# Designing a minibinder against the AbiEi antitoxin

The target is AbiEi, the antitoxin of a type IV toxin-antitoxin system from Burkholderiales; the sequence used here may be just one domain of it.

Target sequence: MAKSQKSTLLVILEAVQDLHAQEQVVTRETLAELTGLKLTTIDDRLGVLVDEGDIARVQRGVFVPVVRHAPARPMSKTVMPDGTVKIEIGDEVLTLTPREDRALANLMAGAAAQAVAIETGRNTAILAAELGEEVKRLRRQVIALEVRIDPNQGQLFSTPCTARAPAANGAQFERAV

Starting binder, 72 residues: GRKLSKKEKREFLMYLFRQYRKEYRKYLKEMRKEYKDGNYGLEALFDYLYEKYPEDAERFLREFRRYRRRRQ

The two are predicted to dock like this:
């Protein structure tokens, strides 16, 4: 019987994806048990996969696959005088009837709204985390200065937070377990 | 063997890895010894199992299919 051969890099990447999909912890040891490859090979390839962004190290010795999407292709929509709609994505062209265009728009309406919400929430969560760290640093500096001026003083003033966006803290922090 | 997609073969092998760890390791070690140079990917173990242990493979596949139906 003919047997397919794959590079060790690809084998290990697929093993990471398979273990993760089956809710198994991805470590050098579980990869070795699954693939039968030597630990030194696995360590080397894991380093390459992390550097290329195909997987991420989430804790010491624990990895997860990274979902990457291709860059968005240029898109355009043209409505012809007769009502026919052409949608171009890169080199591909879809020609839709007016009815199909309305149906497609309805299918996409929820996805478009969700995509905007996800991107906005991600950007807000990143900014909130950065601001939180900066507020924490400034608060330590204020407390240190207050102690130098009046060492008997407890906490007299709270740190100003007036420039903060609405409290959209990311309660959606993803667990790595 | 049976005709399964690559994805189905990998799912089946992950089932064996989880439920039959000792047998999985035995088959994997045997396959790699026989194929010497083998970086054959996970799907190769499926073909090996059906070549060398067809009755066991059929039994495991029946269990796997029952397992999948319960998870639907």
């Amino acid at each position: 019987m003919a047997k397919s051969q794959k590079s060790t890099l690809l084998v290990i990447l697929e093993a990471v994806q398979d273990l993760h999909a089956q809710e198994q912890v991805v470590t050098r040891e579980t990869l070795a048990e699954l693939t039968g490859l030597k630990l030194t090979t696995i360590d080397d390839r894991l380093g390459v996969l992390v550097d290329e962004g195909d997987i991420a190290r989430v804790q010491r010795g624990v990895f997860v696959p990274v979902v990457r999407h291709a860059p968005a292709r240029p898109m355009s929509k043209t409505v012809m005088p007769d009502g026919t709609v052409k949608i171009e994505i890169g080199d591909e062209v879809l020609t839709l009837t007016p009815r199909e265009d309305r149906a497609l728009a309805n299918l996409m309406a929820g996805a478009a709204a969700q995509a905007v919400a996800i991107e906005t929430g991600r950007n807000t969560a990143i900014l909130a985390a950065e601001l939180g760290e900066e507020v924490k640093r400034l608060r330590r500096q204020v407390i240190a200065l207050e102690v130098r001026i009046d060492p008997n003083q407890g906490q007299l003033f709270s740190t100003p937070c007036t420039a903060r966006a609405p409290a959209a803290n990311g309660a959606q922090f993803e667990r790595a377990v | 063997g049976r005709k399964l997609s690559k994805k189905e073969k990998r799912e089946f092998l992950m089932y064996l890895f989880r439920q039959y760890r000792k047998e999985y390791r035995k088959y994997l070690k045997e396959m790699r010894k026989e194929y010497k140079d083998g970086n054959y990917g996970l799907e190769a173990l499926f073909d090996y199992l059906y070549e060398k242990y067809p009755e066991d493979a059929e039994r495991f596949l029946r269990e796997f299919r029952r397992y999948r139906r319960r998870r639907q």

The site on the target combines a loop from K3 to S7, helical surface carrying E14, D18, L19 and Q22, and a stretch from T30 to L37. Binding is judged throughout from computed structures, and neither the structures nor the outcomes come from experiment.

Each candidate makes changes to the reference, the best binder so far, beginning with the starting sequence.

## The binder's loop and first helix

Binder Y40 lies in a loop against target Q5. What does removing its hydroxyl with Y40F do?

Result: Predicted binding is essentially unchanged, and the reference stays. F40 still rests on target Q5, suggesting that the hydroxyl adds little.

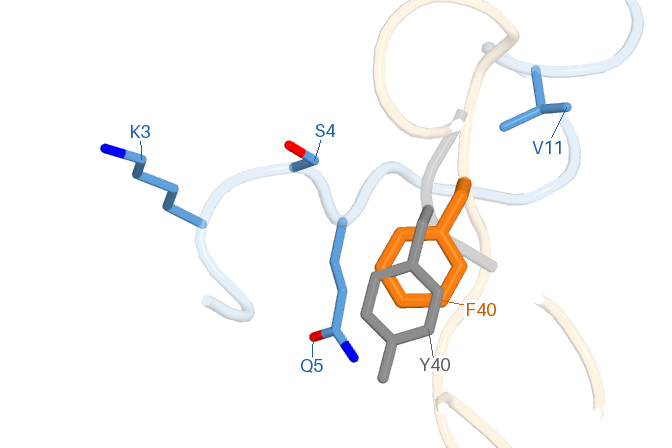
Y40F beside target K3, S4, Q5 and V11, with the old side chain gray, the new one orange and target residues blue. These views use one predicted model apiece and draw its polar contacts as dashes; the description keeps to bonds found in a majority of the models.

In the binder's first helix, M14 touches target D18, L19, Q22 and L34. What happens when M14V accompanies Y40F?

Result: The pair is predicted to strengthen binding and becomes the reference. V14 touches target D18, Q22 and L34, F40 shifts to target K3, and binder E11 gains a backbone hydrogen bond to target Q22. Since Y40F alone is neutral, valine is the likely contributor, perhaps because its compact side chain lets the helix settle closer.

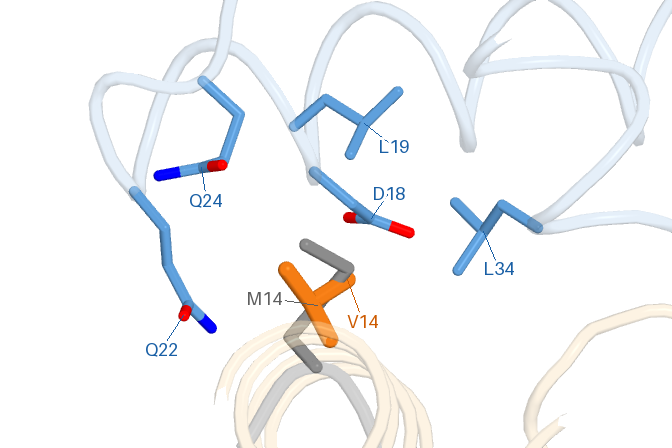
M14V among target D18, L19, Q22, Q24 and L34.

## The surface around target E33 and L34

Binder R25, in the second helix, forms a salt bridge with target E33, while R32 hydrogen-bonds to the backbone of target G36. Loop residue Y35 touches target K3, and third-helix E51 has no steady partner. How do R25L, R32K, Y35M and E51Y fare together?

Result: Binding is predicted to weaken sharply, and the candidate cannot be placed reliably on the target. Losing the arginines' polar contacts is a plausible cause, though no change is isolated.

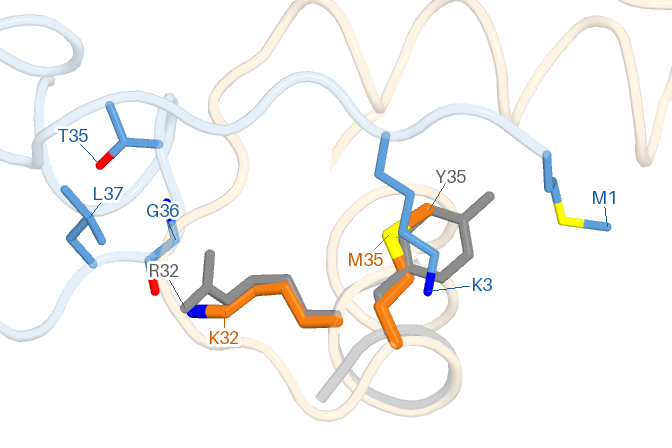
R32K and Y35M, laid onto the reference pose, near target K3, T35, G36 and L37.

First-helix F17 covers target L19, E33 and L34, and third-helix L42 also meets target L34. What follows from F17I with L42D?

Result: These changes are predicted to weaken binding greatly, leaving no dependable bound arrangement. Removing a broad ring and putting a charge beside a leucine may both disrupt this nonpolar patch.

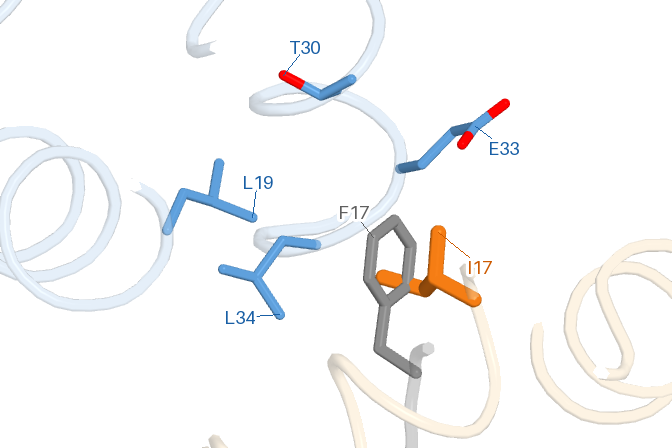
F17I beside target L19, T30, E33 and L34.

Binder V14 sits against target D18, Q22 and L34, and F40 against target K3. What do V14F and F40Y do?

Result: A large weakening of binding is predicted. F14 reaches target L19 and Q24 but leaves D18, while Y40 spans target K3 to Q5. Binder R10 and F17 lose packing on target D18 and L19 respectively, and binder E11 loses its bond to target Q22. The ring at position 14 may push the helix out of place.

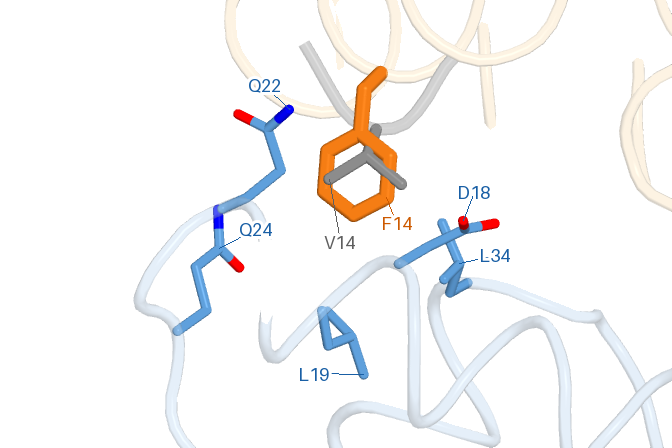
V14F among target D18, L19, Q22, Q24 and L34.

Binder R25 pairs with target E33, whereas R71 in the fourth helix only grazes target E23. What is the effect of R25M with R71D?

Result: The candidate is predicted to bind far more weakly. M25 touches target E33 without a salt bridge, and D71 has no steady contact. Binder E11 and R18 lose their hydrogen bonds to target Q22, and R10 its packing on target E14. Both changes make the binder less positive, which probably suits this acidic surface poorly.

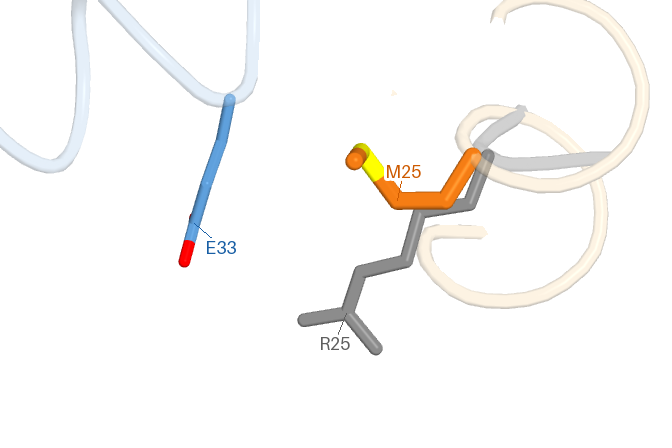
R25M next to target E33.

## The binder's loop and surrounding helices

The binder's loop residue N39 hydrogen-bonds with target Q5, pairs backbone to backbone with target K6 and touches T8. What if N39V is combined with V14N, at the position facing target D18, Q22 and L34?

Result: Predicted binding weakens greatly. N14 hydrogen-bonds to target D18 but leaves L34, and V39 retains only target T8. Binder E11 loses its bond to target Q22, although binder E51 gains a salt bridge to target K3. The new polar contacts apparently cannot replace the lost packing and backbone bonds.

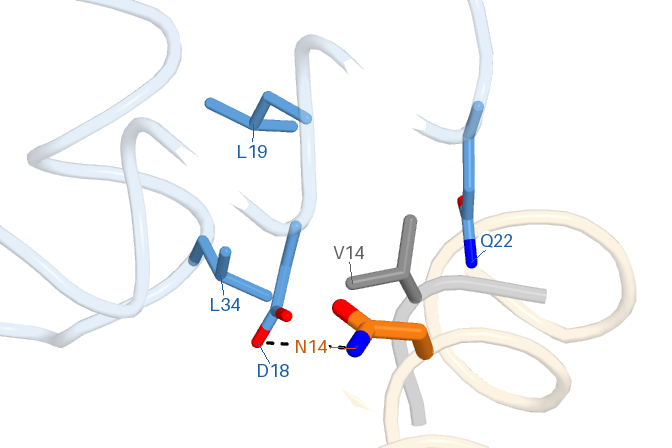
V14N beside target D18, L19, Q22 and L34.

Second-helix L28 rests on target T35, and binder R71 brushes target E23. How does the aromatic pair L28F and R71Y perform?

Result: It is predicted to weaken binding. Neither ring finds a steady partner. Binder R32 and F40 lose packing on target G36 and K3 respectively, and N39 loses its backbone bond to target K6. Extra bulk at position 28 may displace both helix and loop.

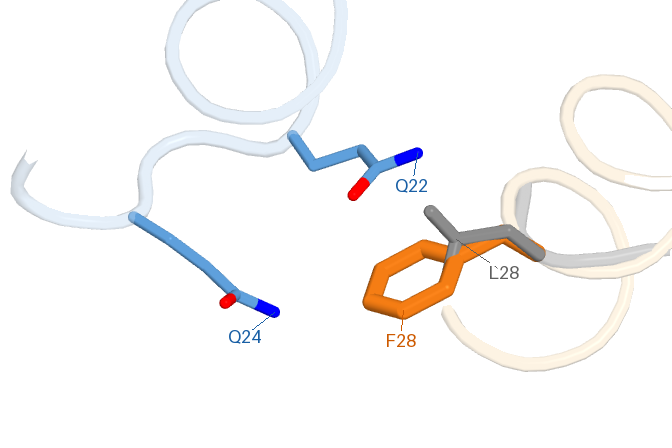
L28F with target Q22 and Q24, the reference binder laid onto the candidate's pose.

Third-helix E43 forms a salt bridge with target K6 and lies near the similarly charged target E14. What does shortening it with E43D do?

Result: This change is predicted to weaken binding. D43 keeps the same bridge and the same acidic neighbor, so the contacts do not explain the difference.

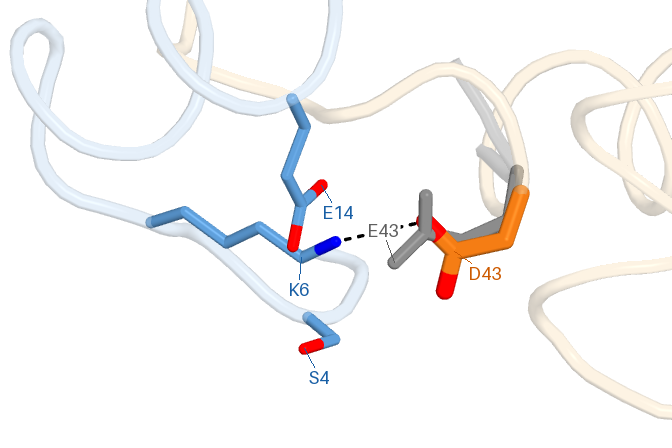
E43D near target S4, K6 and E14.

Binder L28 meets target T35, while G41 in the loop skims target K6 and V11. What comes of L28R with G41V?

Result: Much weaker binding is predicted, with no clear placement on the target. Arginine may fit poorly where leucine packs, or valine may restrict a turn that glycine allows.

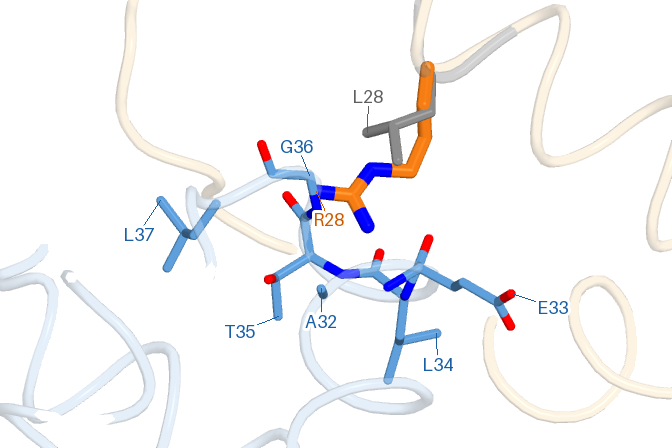
L28R, laid onto the reference pose, beside target residues A32 to L37.

## The binder's first helix and the target's N-terminal region

Binder V14 contacts target D18, Q22 and L34, and R32 bonds to the backbone of target G36. What happens with V14Y and R32S?

Result: The pair is predicted to weaken binding severely, and the bound position becomes uncertain. Tyrosine may crowd the space that valine fills, and serine is probably too short to reach target G36.

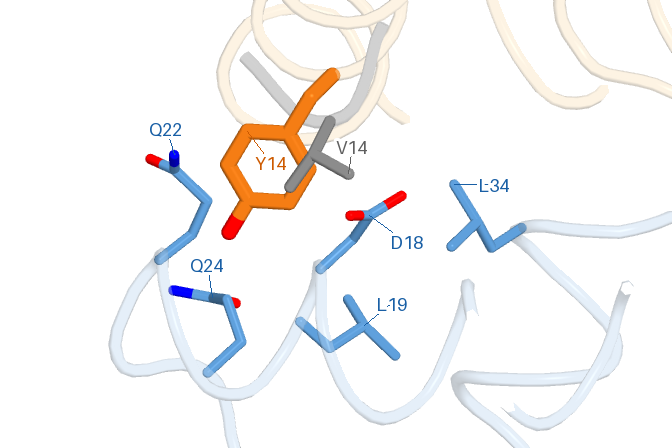
V14Y among target D18, L19, Q22, Q24 and L34.

The binder's own K6, in its first helix, has no lasting target contact. Does K6R matter?

Result: It is predicted to strengthen binding, and this candidate becomes the reference. R6 has no lasting contact here either, so the interface offers no evident explanation.

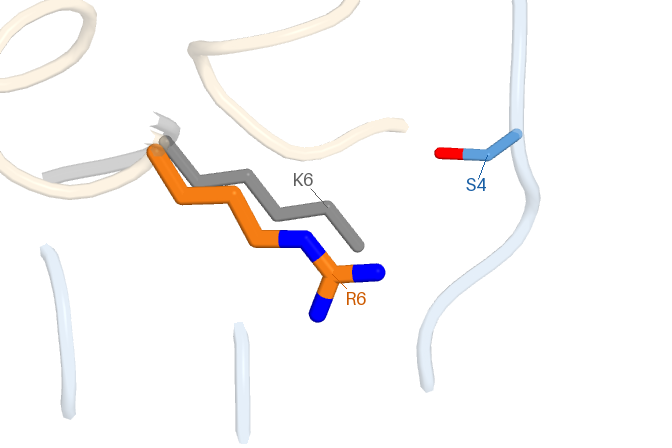
Binder K6R near target S4.

In this reference, V14 touches target D18, L19, Q22 and L34, while N39 bonds to the backbone of target K6 and touches T8. How do V14L and N39Y compare?

Result: Binding is predicted to weaken substantially. L14 loses target L19, binder R10 stops packing on target D18, and binder E11 loses its bond to target Q22. Y39 keeps the backbone bond but trades target T8 for T35, and binder F17 gains target T30. Even leucine may be too large at position 14, though the loop change could also be responsible.

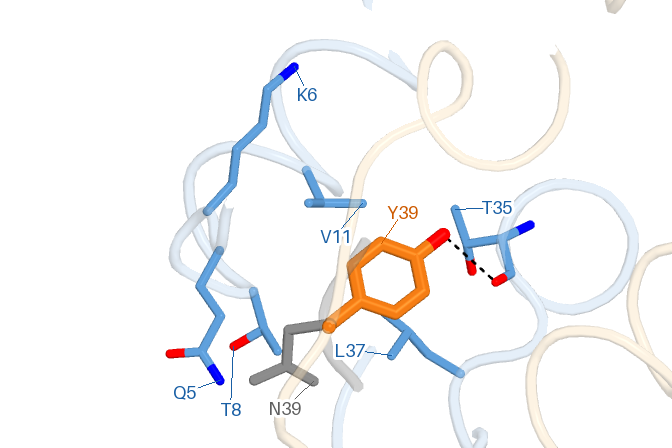
N39Y with target K6, T8, T35 and L37.

Binder N39 holds target K6 and T8, and F40 now only brushes target K3, S4, Q5 and V11. Second-helix M31 and third-helix Y48 lack steady target contacts. What do M31F, N39P, F40Y and Y48F do together?

Result: The combination is predicted to strengthen binding and becomes the reference. P39 keeps the backbone bond to target K6 and touches S7 and T8. Y40 lies along target K3 to Q5, and binder D37 gains a backbone hydrogen bond to target Q5. Proline may hold the loop in a suitable shape, but the gain cannot be assigned to any one change.

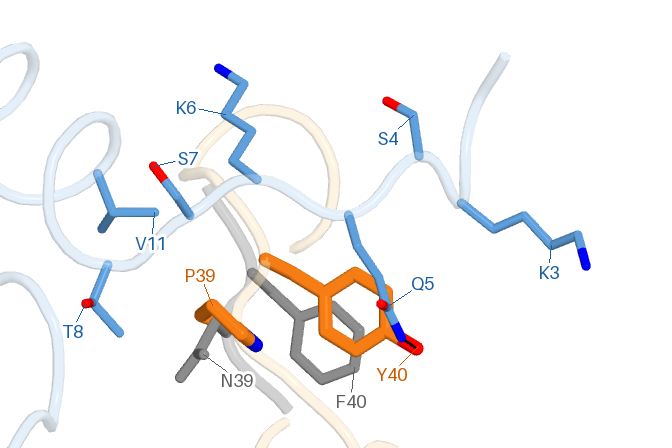
N39P and F40Y along target K3 to T8 and V11.

First-helix R10 forms salt bridges with target E14 and D18, near the positive target K6. Binder R18 hydrogen-bonds to target Q22 and touches Q24. What about R10N with R18S?

Result: Predicted binding weakens sharply. N10 packs and hydrogen-bonds only with target D18, and S18 scarcely reaches target Q24. Binder R6 picks up a salt bridge to target E14, which seemingly cannot replace the reach and charge of the lost arginines.

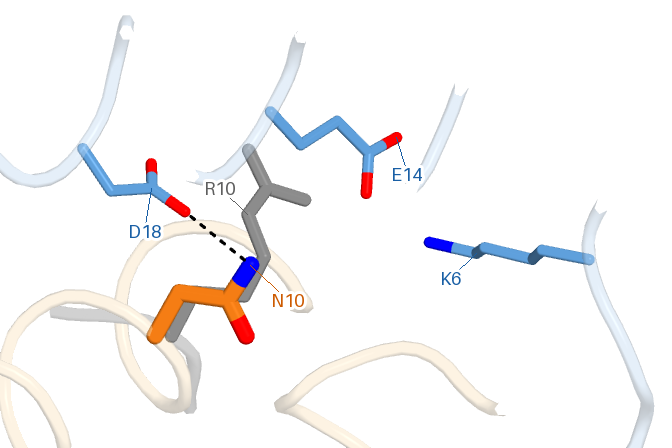
R10N beside target K6, E14 and D18.

## What the target asks of a binder

The best design carries K6R, M14V, M31F, N39P and Y48F, with position 40 back to tyrosine. It is predicted to bind far more strongly than the starting binder, and its interface is modelled with confidence.

Final sequence: GRKLSRKEKREFLVYLFRQYRKEYRKYLKEFRKEYKDGPYGLEALFDFLYEKYPEDAERFLREFRRYRRRRQ

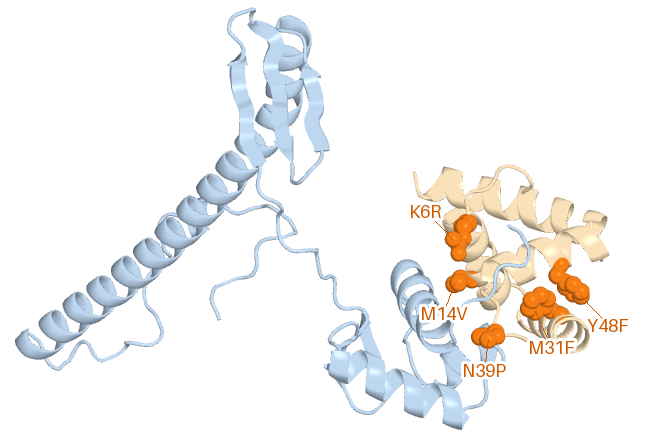
The final complex, with the target pale blue, the binder pale orange and side chains that differ from the start as orange spheres.

The predictions favor a nonpolar center around target L19 and L34, built from the binder's compact V14, aromatic F17 and Y24, and L42, with L28 on neighboring target T35. Around it, they favor long, positive side chains: binder R10 for target E14 and D18, binder R21 and R25 for target E33, and binder R18 and R32 for hydrogen bonds to target Q22 and G36. Along the target's N-terminal loop, they favor a backbone bond to K6 and close packing, as binder P39 and Y40 provide. Arginine at binder position 6 and glutamate at 43 are also preferred, for reasons the contacts leave open.

The predictions argue against larger or polar residues at binder position 14, bulkier ones at 28 and 41, an acid at 42, and replacing the contacting arginines. Each of these cautions comes from candidates with several changes, so the part played by any single residue remains an inference.